# Nanobody mutations against a putative Spirochaetaceae transcriptional regulator

The target, a putative transcriptional regulator from Spirochaetaceae: MNERLGTDSPLFLQIKQKIEDMIVSGSLQAGDQVPSSTNLVNFYQVNHLTVLKGMNLLVDEGVIYKKRGVGMFVADDARIRLLQQRREQLSDQFIRPLLREARYLEVSLPELVTMITNCAKEE

The starting nanobody, numbered sequentially rather than by an antibody scheme: QVQLQESGGGLVQAGGSLRLSCKASGIISRLDEVSWYRQAPGKERELVALIMRSGAILTVDSVKGRFTISRDNVQNTVYLEMNNLKPEDTAVYYCNAQLRGEGADYWGQGTQVTVSS

Predicted starting complex, target first:
């Protein structure tokens, strides 16, 4: 399933993204408490500093906030912020890799657009 | 004082089902994050699943699709429904809960689950 962390990027960025995914999907909404660092350590089987580093990046970005002695909570505008960030990164993170692979496979741009359209109809 | 009490364990044949309950007592015992851990003989205690007060759920891969965690915030109870049980699921199952505004978590006494082949 998709609970395991991958090997292609630093673990703390993967923790950050897993929490972001919960917010973007709506599993965590504004004001909701984020899973504790201890349970995330035990769930993902990574060290505590790795989890804290990922969470602190989200705090620095204003996506979550800390309540002293209580835990971490989703900020009021977290989902909107995250969606805008992902749209701004769509070209570099997804489209350019797709175009590179299409070039390797000698798929023309019109054919690629047709393939994308067909996949969208199936989704 | 807050008390967590697990129930629903027992002996079951492979392929069977059990439903564990973790009930909190006390008027101030609002459950925030609740998790189920298990400990097999000779092994370390391991996380099985957790549920946030919001309803967000994380379930480990080894039991995903077979175990379902849920909660009833009115009854201050969290459940672990275990289906298609296997001998390797044999363990003492523990409930762990964090309460709103508390710095420490609470553990139940554990309930034995034994799955015979």
């Amino acid at each position: 399933m998709n609970e395991r962390l991958g090997t292609d990027s630093p673990l703390f960025l993967q923790i950050k993204q897993k929490i972001e995914d919960m917010i973007v999907s709506g599993s965590l909404q504004a004001g909701d408490q984020v899973p504790s660092s201890t349970n995330l350590v035990n769930f993902y089987q990574v060290n505590h500093l790795t989890v804290l580093k990922g969470m602190n990046l989200l705090v620095d970005e204003g996506v979550i906030y800390k309540k002293r002695g209580v835990g971490m909570f989703v900020a009021d505008d977290a989902r909107i912020r995250l969606l805008q960030q992902r749209r701004e990164q769509l070209s570099d993170q997804f489209i350019r890799p797709l175009l590179r692979e299409a070039r390797y496979l000698e798929v023309s741009l019109p054919e690629l657009v047709t393939m994308i359209t067909n996949c969208a109809k199936e989704e | 004082q807050v008390q967590l009490q697990e129930s629903g364990g027992g002996l079951v044949q492979a392929g069977g089902s059990l439903r564990l309950s973790c009930k909190a007592s006390g008027i101030i015992s609002r459950l925030d994050e609740v998790s189920w851990y298990r400990q097999a003989p000779g092994k370390e205690r391991e996380l099985v699943a957790l549920i946030m007060r919001s309803g967000a759920i994380l379930t480990v891969d080894s039991v995903k699709g077979r175990f379902t965690i849920s909660r009833d915030n009115v009854q201050n109870t969290v459940y672990l429904e275990m289906n298609n049980l296997k001998p390797e699921d044999t363990a003492v199952y523990y409930c762990n809960a964090q309460l709103r505004g508390e710095g420490a978590d609470y553990w139940g006494q554990g309930t034995q689950v034994t799955v015979s082949s």

Every structure and binding outcome here is a computed prediction, with no measurement behind it.

## Glu33Gly

Binder Glu33, in CDR1, lies against target Pro35, Ser36 and Asn39, hydrogen-bonding to Asn39 and to both the side chain and backbone of Ser36. Replacing it with glycine is expected to hurt badly.

Glycine makes no lasting contact, and binder Tyr37 also loses its hydrogen bond to Asn39. The carboxylate probably anchors this region by accepting hydrogen bonds, and new packing elsewhere does not compensate. The starting nanobody remains the best design so far.

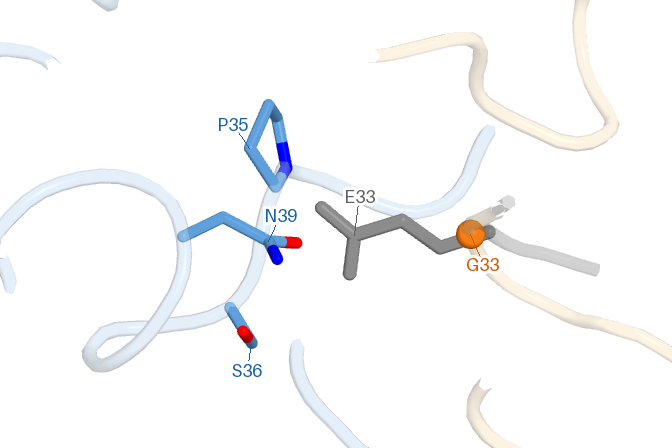
Glu33Gly beside target Pro35, Ser36 and Asn39, with the old side chain in gray, the new residue in orange and target residues in blue. The close-ups each come from a single predicted structure, whose polar contacts are dashed; the text goes by what most predictions agree on, which may be fewer bonds.

## Met52Gln

In CDR2, binder Met52 rests on target Gln33 and Pro35. With glutamine in its place, predicted affinity is far lower.

The variant cannot be placed reliably on the target. Glutamine is about as long as methionine but ends in a polar amide, so the nonpolar ring of Pro35 may need a greasier partner.

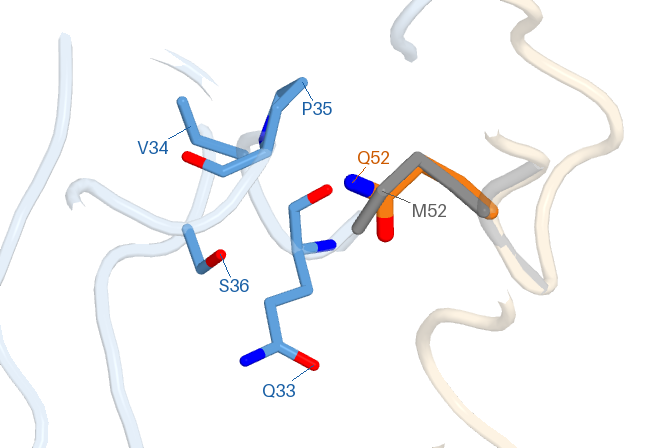
Met52Gln with target Gln33, Val34, Pro35 and Ser36.

## Thr59Tyr

Binder Thr59, also in CDR2, only grazes target Glu3 and Phe43. Tyrosine here is predicted to destabilize the complex severely.

The binding geometry becomes uncertain. One possibility is that a large aromatic ring does not fit here, even though the original residue is peripheral.

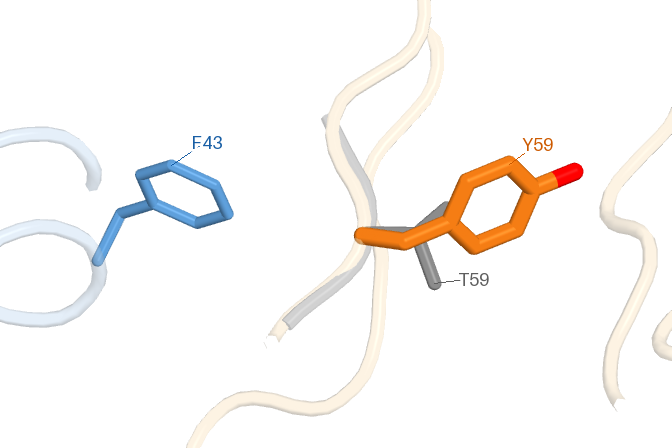
Thr59Tyr next to target Phe43.

## Glu33Lys/Leu58Tyr/Gly101Asp

This variant changes every CDR. Binder Glu33 hydrogen-bonds to target Ser36 and Asn39, Leu58 in CDR2 leans on target Phe43, and Gly101 in CDR3 brushes target Val70. Together the mutations are expected to hurt greatly.

No dependable arrangement emerges. Lysine cannot accept hydrogen bonds as glutamate does, which makes it a suspect, but the effects cannot be separated.

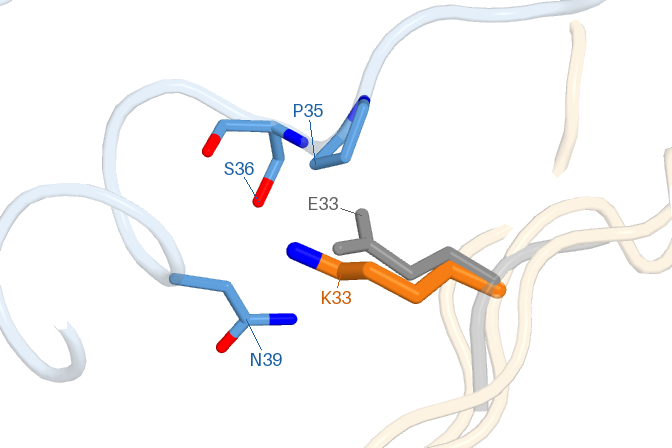
Glu33Lys near target Pro35, Ser36 and Asn39, with the variant laid onto the earlier design's pose.

## Leu58Met

Here binder Leu58, which contacts target Phe43, becomes methionine. Predicted affinity is essentially unchanged.

The longer, flexible side chain reaches a largely hydrophobic patch of target Pro35, Leu40, Phe43 and Tyr44, while binder Lys64 loses contact with target Met1. Touching more residues does not by itself improve a design, and the starting sequence is retained.

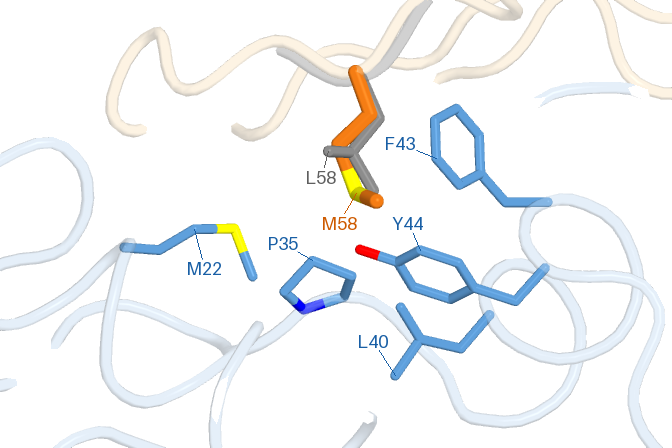
Leu58Met among target Met22, Pro35, Leu40, Phe43 and Tyr44.

## Ser35Leu/Ala56Asn/Gly101Phe

Three small binder residues grow. Ser35 in CDR1 skims target Asn39, Ala56 in CDR2 sits against target Ser27 and Leu28, and Gly101 just reaches target Val70. The combination is predicted to destabilize the complex strongly.

The new contacts cannot be read with confidence. Crowding is a plausible cause, though it cannot be assigned to any one position.

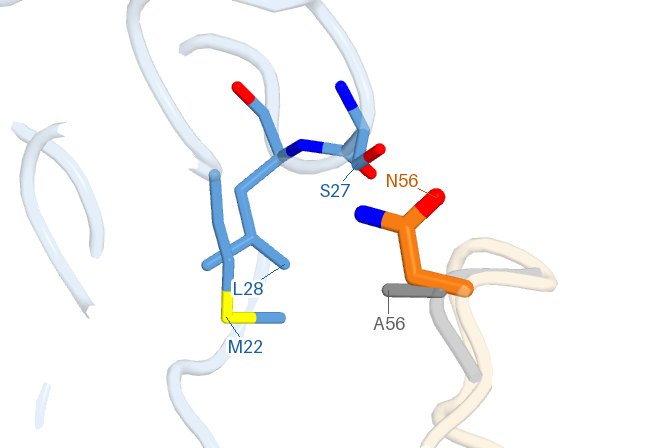
Ala56Asn with target Met22, Ser27 and Leu28, the variant superimposed on the earlier design's pose.

## Ser35Thr/Leu58Asp/Gly101Arg

Binder Ser35 and Gly101 have only glancing contacts, with target Asn39 and Val70 respectively, whereas Leu58 presses on target Phe43. Predicted affinity falls steeply when all three change.

The model settles on no trustworthy placement. Aspartate at 58 would bring a charge to a hydrophobic patch, where shedding its water is costly, although the other mutations may contribute.

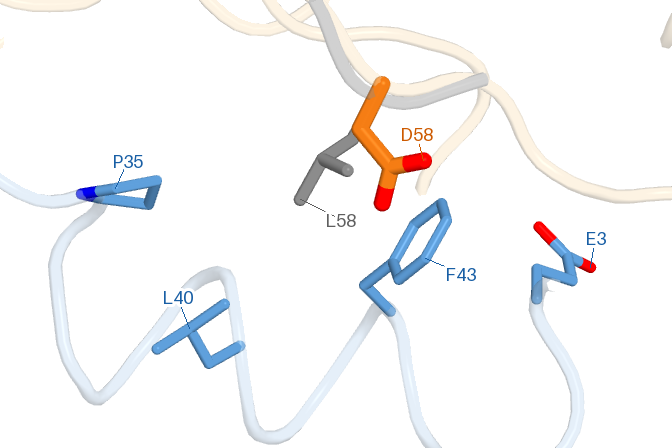
Leu58Asp overlaid on the earlier design's pose, with target Glu3, Pro35, Leu40 and Phe43.

## Met52Phe/Ser54Glu/Ala56Ser

Within the binder's CDR2, Met52 contacts target Gln33 and Pro35, Ser54 meets target Asp32, and Ala56 meets target Ser27 and Leu28. Mutating them together is expected to do substantial harm.

How this variant sits is unclear. Glu54 could be repelled by target Asp32, or the rigid phenylalanine ring could fit poorly where methionine can bend.

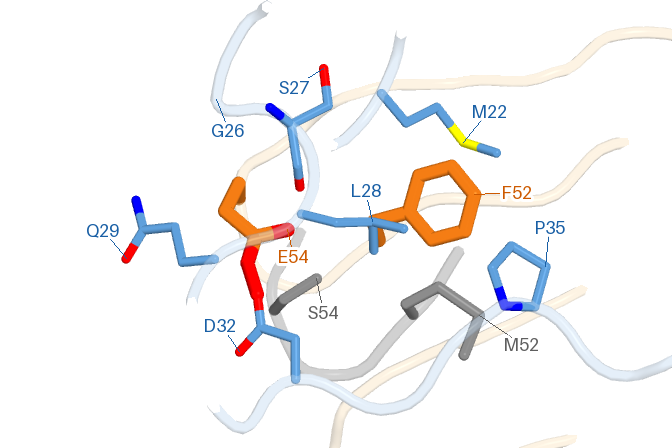
Met52Phe and Ser54Glu facing target Met22, Gly26, Ser27, Leu28, Gln29, Asp32 and Pro35.

## Thr59Ser

This mutation removes just a methyl group from binder Thr59, which lightly touches target Glu3 and Phe43. Predicted affinity is much lower.

Serine keeps the same faint contacts, so these do not explain the loss. With tyrosine also disfavored, the position may need a medium-sized side chain with some nonpolar bulk to support CDR2.

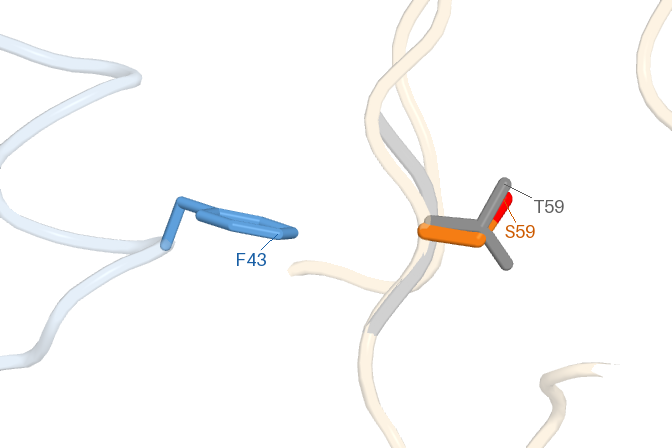
Thr59Ser beside target Phe43.

## Glu33Arg/Ser35Gly/Met52His

Binder Glu33 hydrogen-bonds to target Ser36 and Asn39, Ser35 grazes that same asparagine, and Met52 covers target Gln33 and Pro35. A large destabilization of the complex is predicted for this variant.

Its position on the target is unresolved. The result agrees with the single mutations at 33 and 52, suggesting that a hydrogen-bond acceptor and a nonpolar contact are missed, though neither is isolated here.

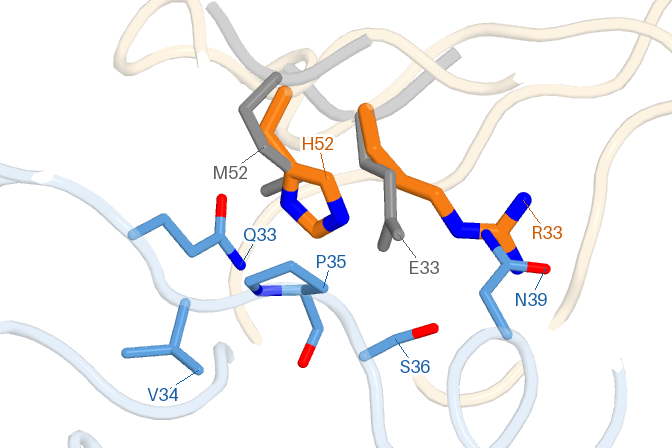
Glu33Arg and Met52His placed on the earlier design's pose, with target Gln33, Val34, Pro35, Ser36 and Asn39.

## Ile28Leu/Ser35Thr/Gln98Glu

Binder Ile28 in CDR1 has no persistent target contact, Ser35 skims target Asn39, and Gln98 in CDR3 skims target Ser36. These substitutions are expected to hurt considerably.

Yet Thr35 now hydrogen-bonds to Asn39 and Glu98 to Ser36, and new packing appears elsewhere, although binder Tyr37 stops packing against target Asn42. The contacts offer no clear explanation, a reminder that added hydrogen bonds need not pay off. The starting nanobody is still the best design so far.

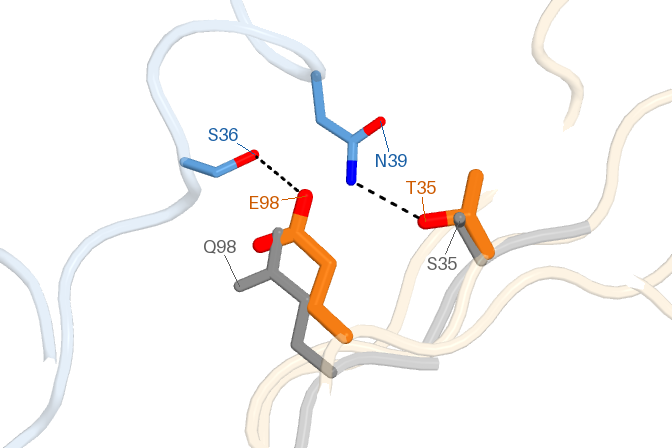
Gln98Glu and Ser35Thr with target Ser36 and Asn39.

## Leu58Met/Thr59Ile/Gln98Thr

Binder Leu58 rests on target Phe43, Thr59 brushes target Glu3 and Phe43, and Gln98 brushes target Ser36. This combination is predicted to stabilize the complex, and it becomes the best design so far.

Met58 spreads across target Pro35, Leu40, Phe43 and Tyr44, while Ile59 grazes Phe43 and Thr98 grazes target Gln33. Binder Ser54 gains a hydrogen bond to the backbone of target Ser27, and binder Gly103 forms a backbone-to-backbone one with target Gly69. Packing is lost between binder Glu33 and target Asn39, and between binder Lys64 and target Met1.

Because Leu58Met alone is neutral, the gain probably requires one or both of the other mutations, perhaps acting together with methionine.

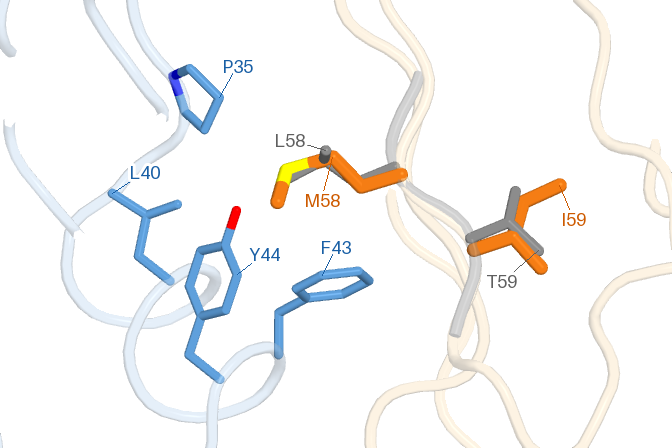
Leu58Met and Thr59Ile by target Pro35, Leu40, Phe43 and Tyr44.

## Met58Trp/Ile59Leu/Gly103Trp

In the updated binder, Met58 occupies the hydrophobic patch, Ile59 just reaches target Phe43, and Gly103 in CDR3 bonds to the backbone of target Gly69. Predicted affinity drops sharply with these replacements.

No convincing binding mode is found. Either tryptophan could be too bulky for its site, and losing glycine may restrict the shape of CDR3. The variant is set aside.

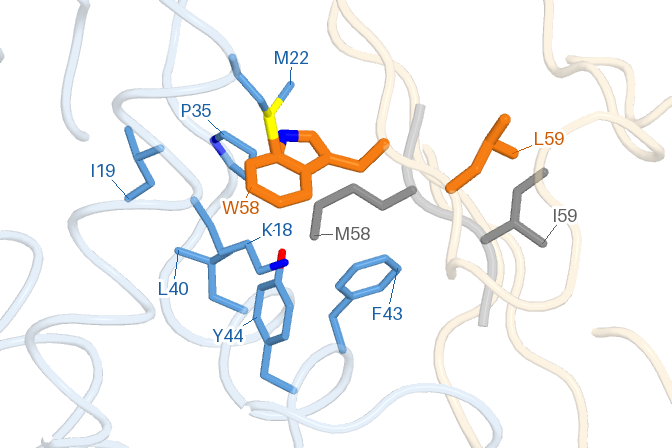
Met58Trp and Ile59Leu amid target Lys18, Ile19, Met22, Pro35, Leu40, Phe43 and Tyr44.

## Asp32Ser

The binder's Asp32, in CDR1, lies against target Gln33. Serine is expected neither to help nor to hurt.

It hydrogen-bonds to Gln33, and binder Glu33 regains its packing against target Asn39. The exchange appears roughly even, suggesting that a negative charge is not essential here. The best design so far keeps aspartate.

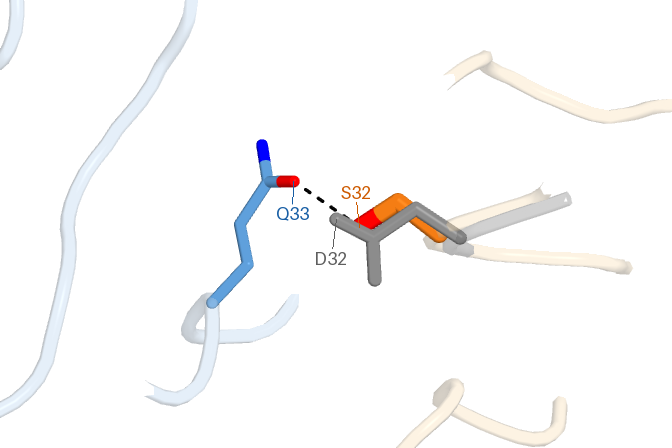
Asp32Ser next to target Gln33.

## Asp32Glu

The same binder aspartate, resting on target Gln33, now lengthens by one methylene and keeps its charge. Predicted affinity is higher, and Glu32 is carried forward in the best design so far.

Glutamate still lies against Gln33, while binder Ser54 loses its hydrogen bond to target Ser27. The extra reach may allow a more comfortable fit, but the contacts alone do not account for the gain.

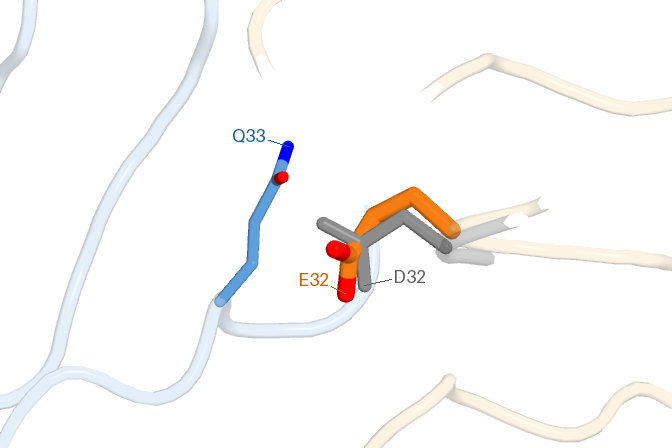
Asp32Glu next to target Gln33.

## Ile59Leu

Binder Ile59, in marginal contact with target Phe43, becomes its isomer leucine. The predicted stability of the complex stays about the same, and isoleucine is retained.

Leucine lightly touches target Asn2 and Phe43. Given the results for serine and tyrosine, moderate size and nonpolar bulk seem to matter more than where the side chain branches.

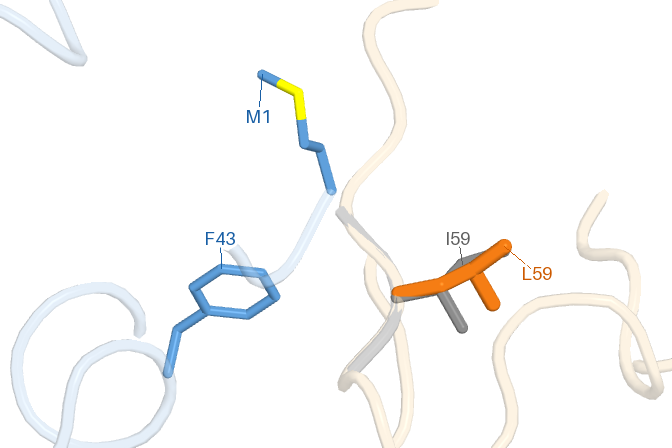
Ile59Leu with target Met1 and Phe43.

## Leu50Tyr/Ile57Leu/Gly103Tyr

In the binder's CDR2, Leu50 contacts target Asn39 and Ile57 has no steady target partner, while Gly103 hydrogen-bonds to target Gly69. Changing all three is expected to hurt severely, and the variant is dropped.

Tyr50 meets target Pro35 and Asn39, Leu57 grazes target Met1, and Tyr103 rests on Gly69 without the backbone hydrogen bond. Binder Glu33 and Ser35 gain contacts with Asn39, but Glu33 and Met58 lose their packing against Pro35, as does Tyr37 against target Asn42. Tyr50 may be displacing its neighbors, and the missing backbone bond may add to the cost.

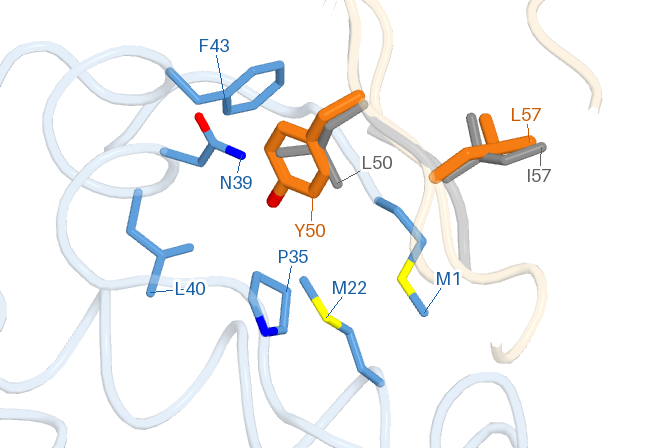
Leu50Tyr and Ile57Leu with target Met1, Met22, Pro35, Asn39, Leu40 and Phe43.

## Asp32Glu/Leu58Met/Thr59Ile/Gln98Thr

The best design overall carries these four mutations. Its predicted affinity is far higher than the starting nanobody's, and its interface is modelled with confidence.

Its sequence: QVQLQESGGGLVQAGGSLRLSCKASGIISRLEEVSWYRQAPGKERELVALIMRSGAIMIVDSVKGRFTISRDNVQNTVYLEMNNLKPEDTAVYYCNATLRGEGADYWGQGTQVTVSS

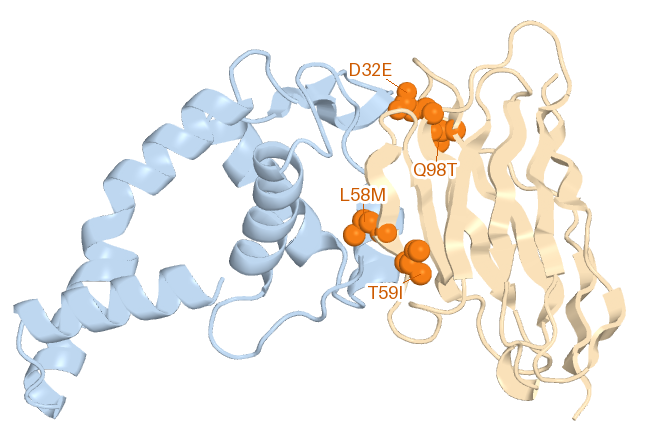
The whole final complex, with the target in pale blue, the binder in pale orange and side chains that differ from the start as orange spheres.

## What this target wants from a binder

The predictions favor a polar anchor beside a hydrophobic patch. Binder Glu33 supplies hydrogen-bond acceptors for target Ser36 and Asn39, supported by framework Tyr37, which bonds to target Asn39 and Asn42. Nonpolar, nonaromatic side chains suit the adjoining surface: methionine at binder position 52 over target Pro35, and methionine or leucine at 58 against target Phe43, which framework Leu47 and Val60 also contact.

Around this core, the predictions favor glutamate at binder position 32 and isoleucine or leucine at 59, while Thr98 is supported only as part of a combination. The best design keeps small residues at 54 and 56, a backbone hydrogen bond from Gly103 to target Gly69, and a salt bridge from Asp61 to target Arg4.

Single mutations argue against removing the Glu33 side chain, making position 52 polar, or making 59 very small or aromatic. With less certainty, combined mutations warn against positive charge at 33, negative charge at 58, and large aromatic rings at 50, 58 or 103.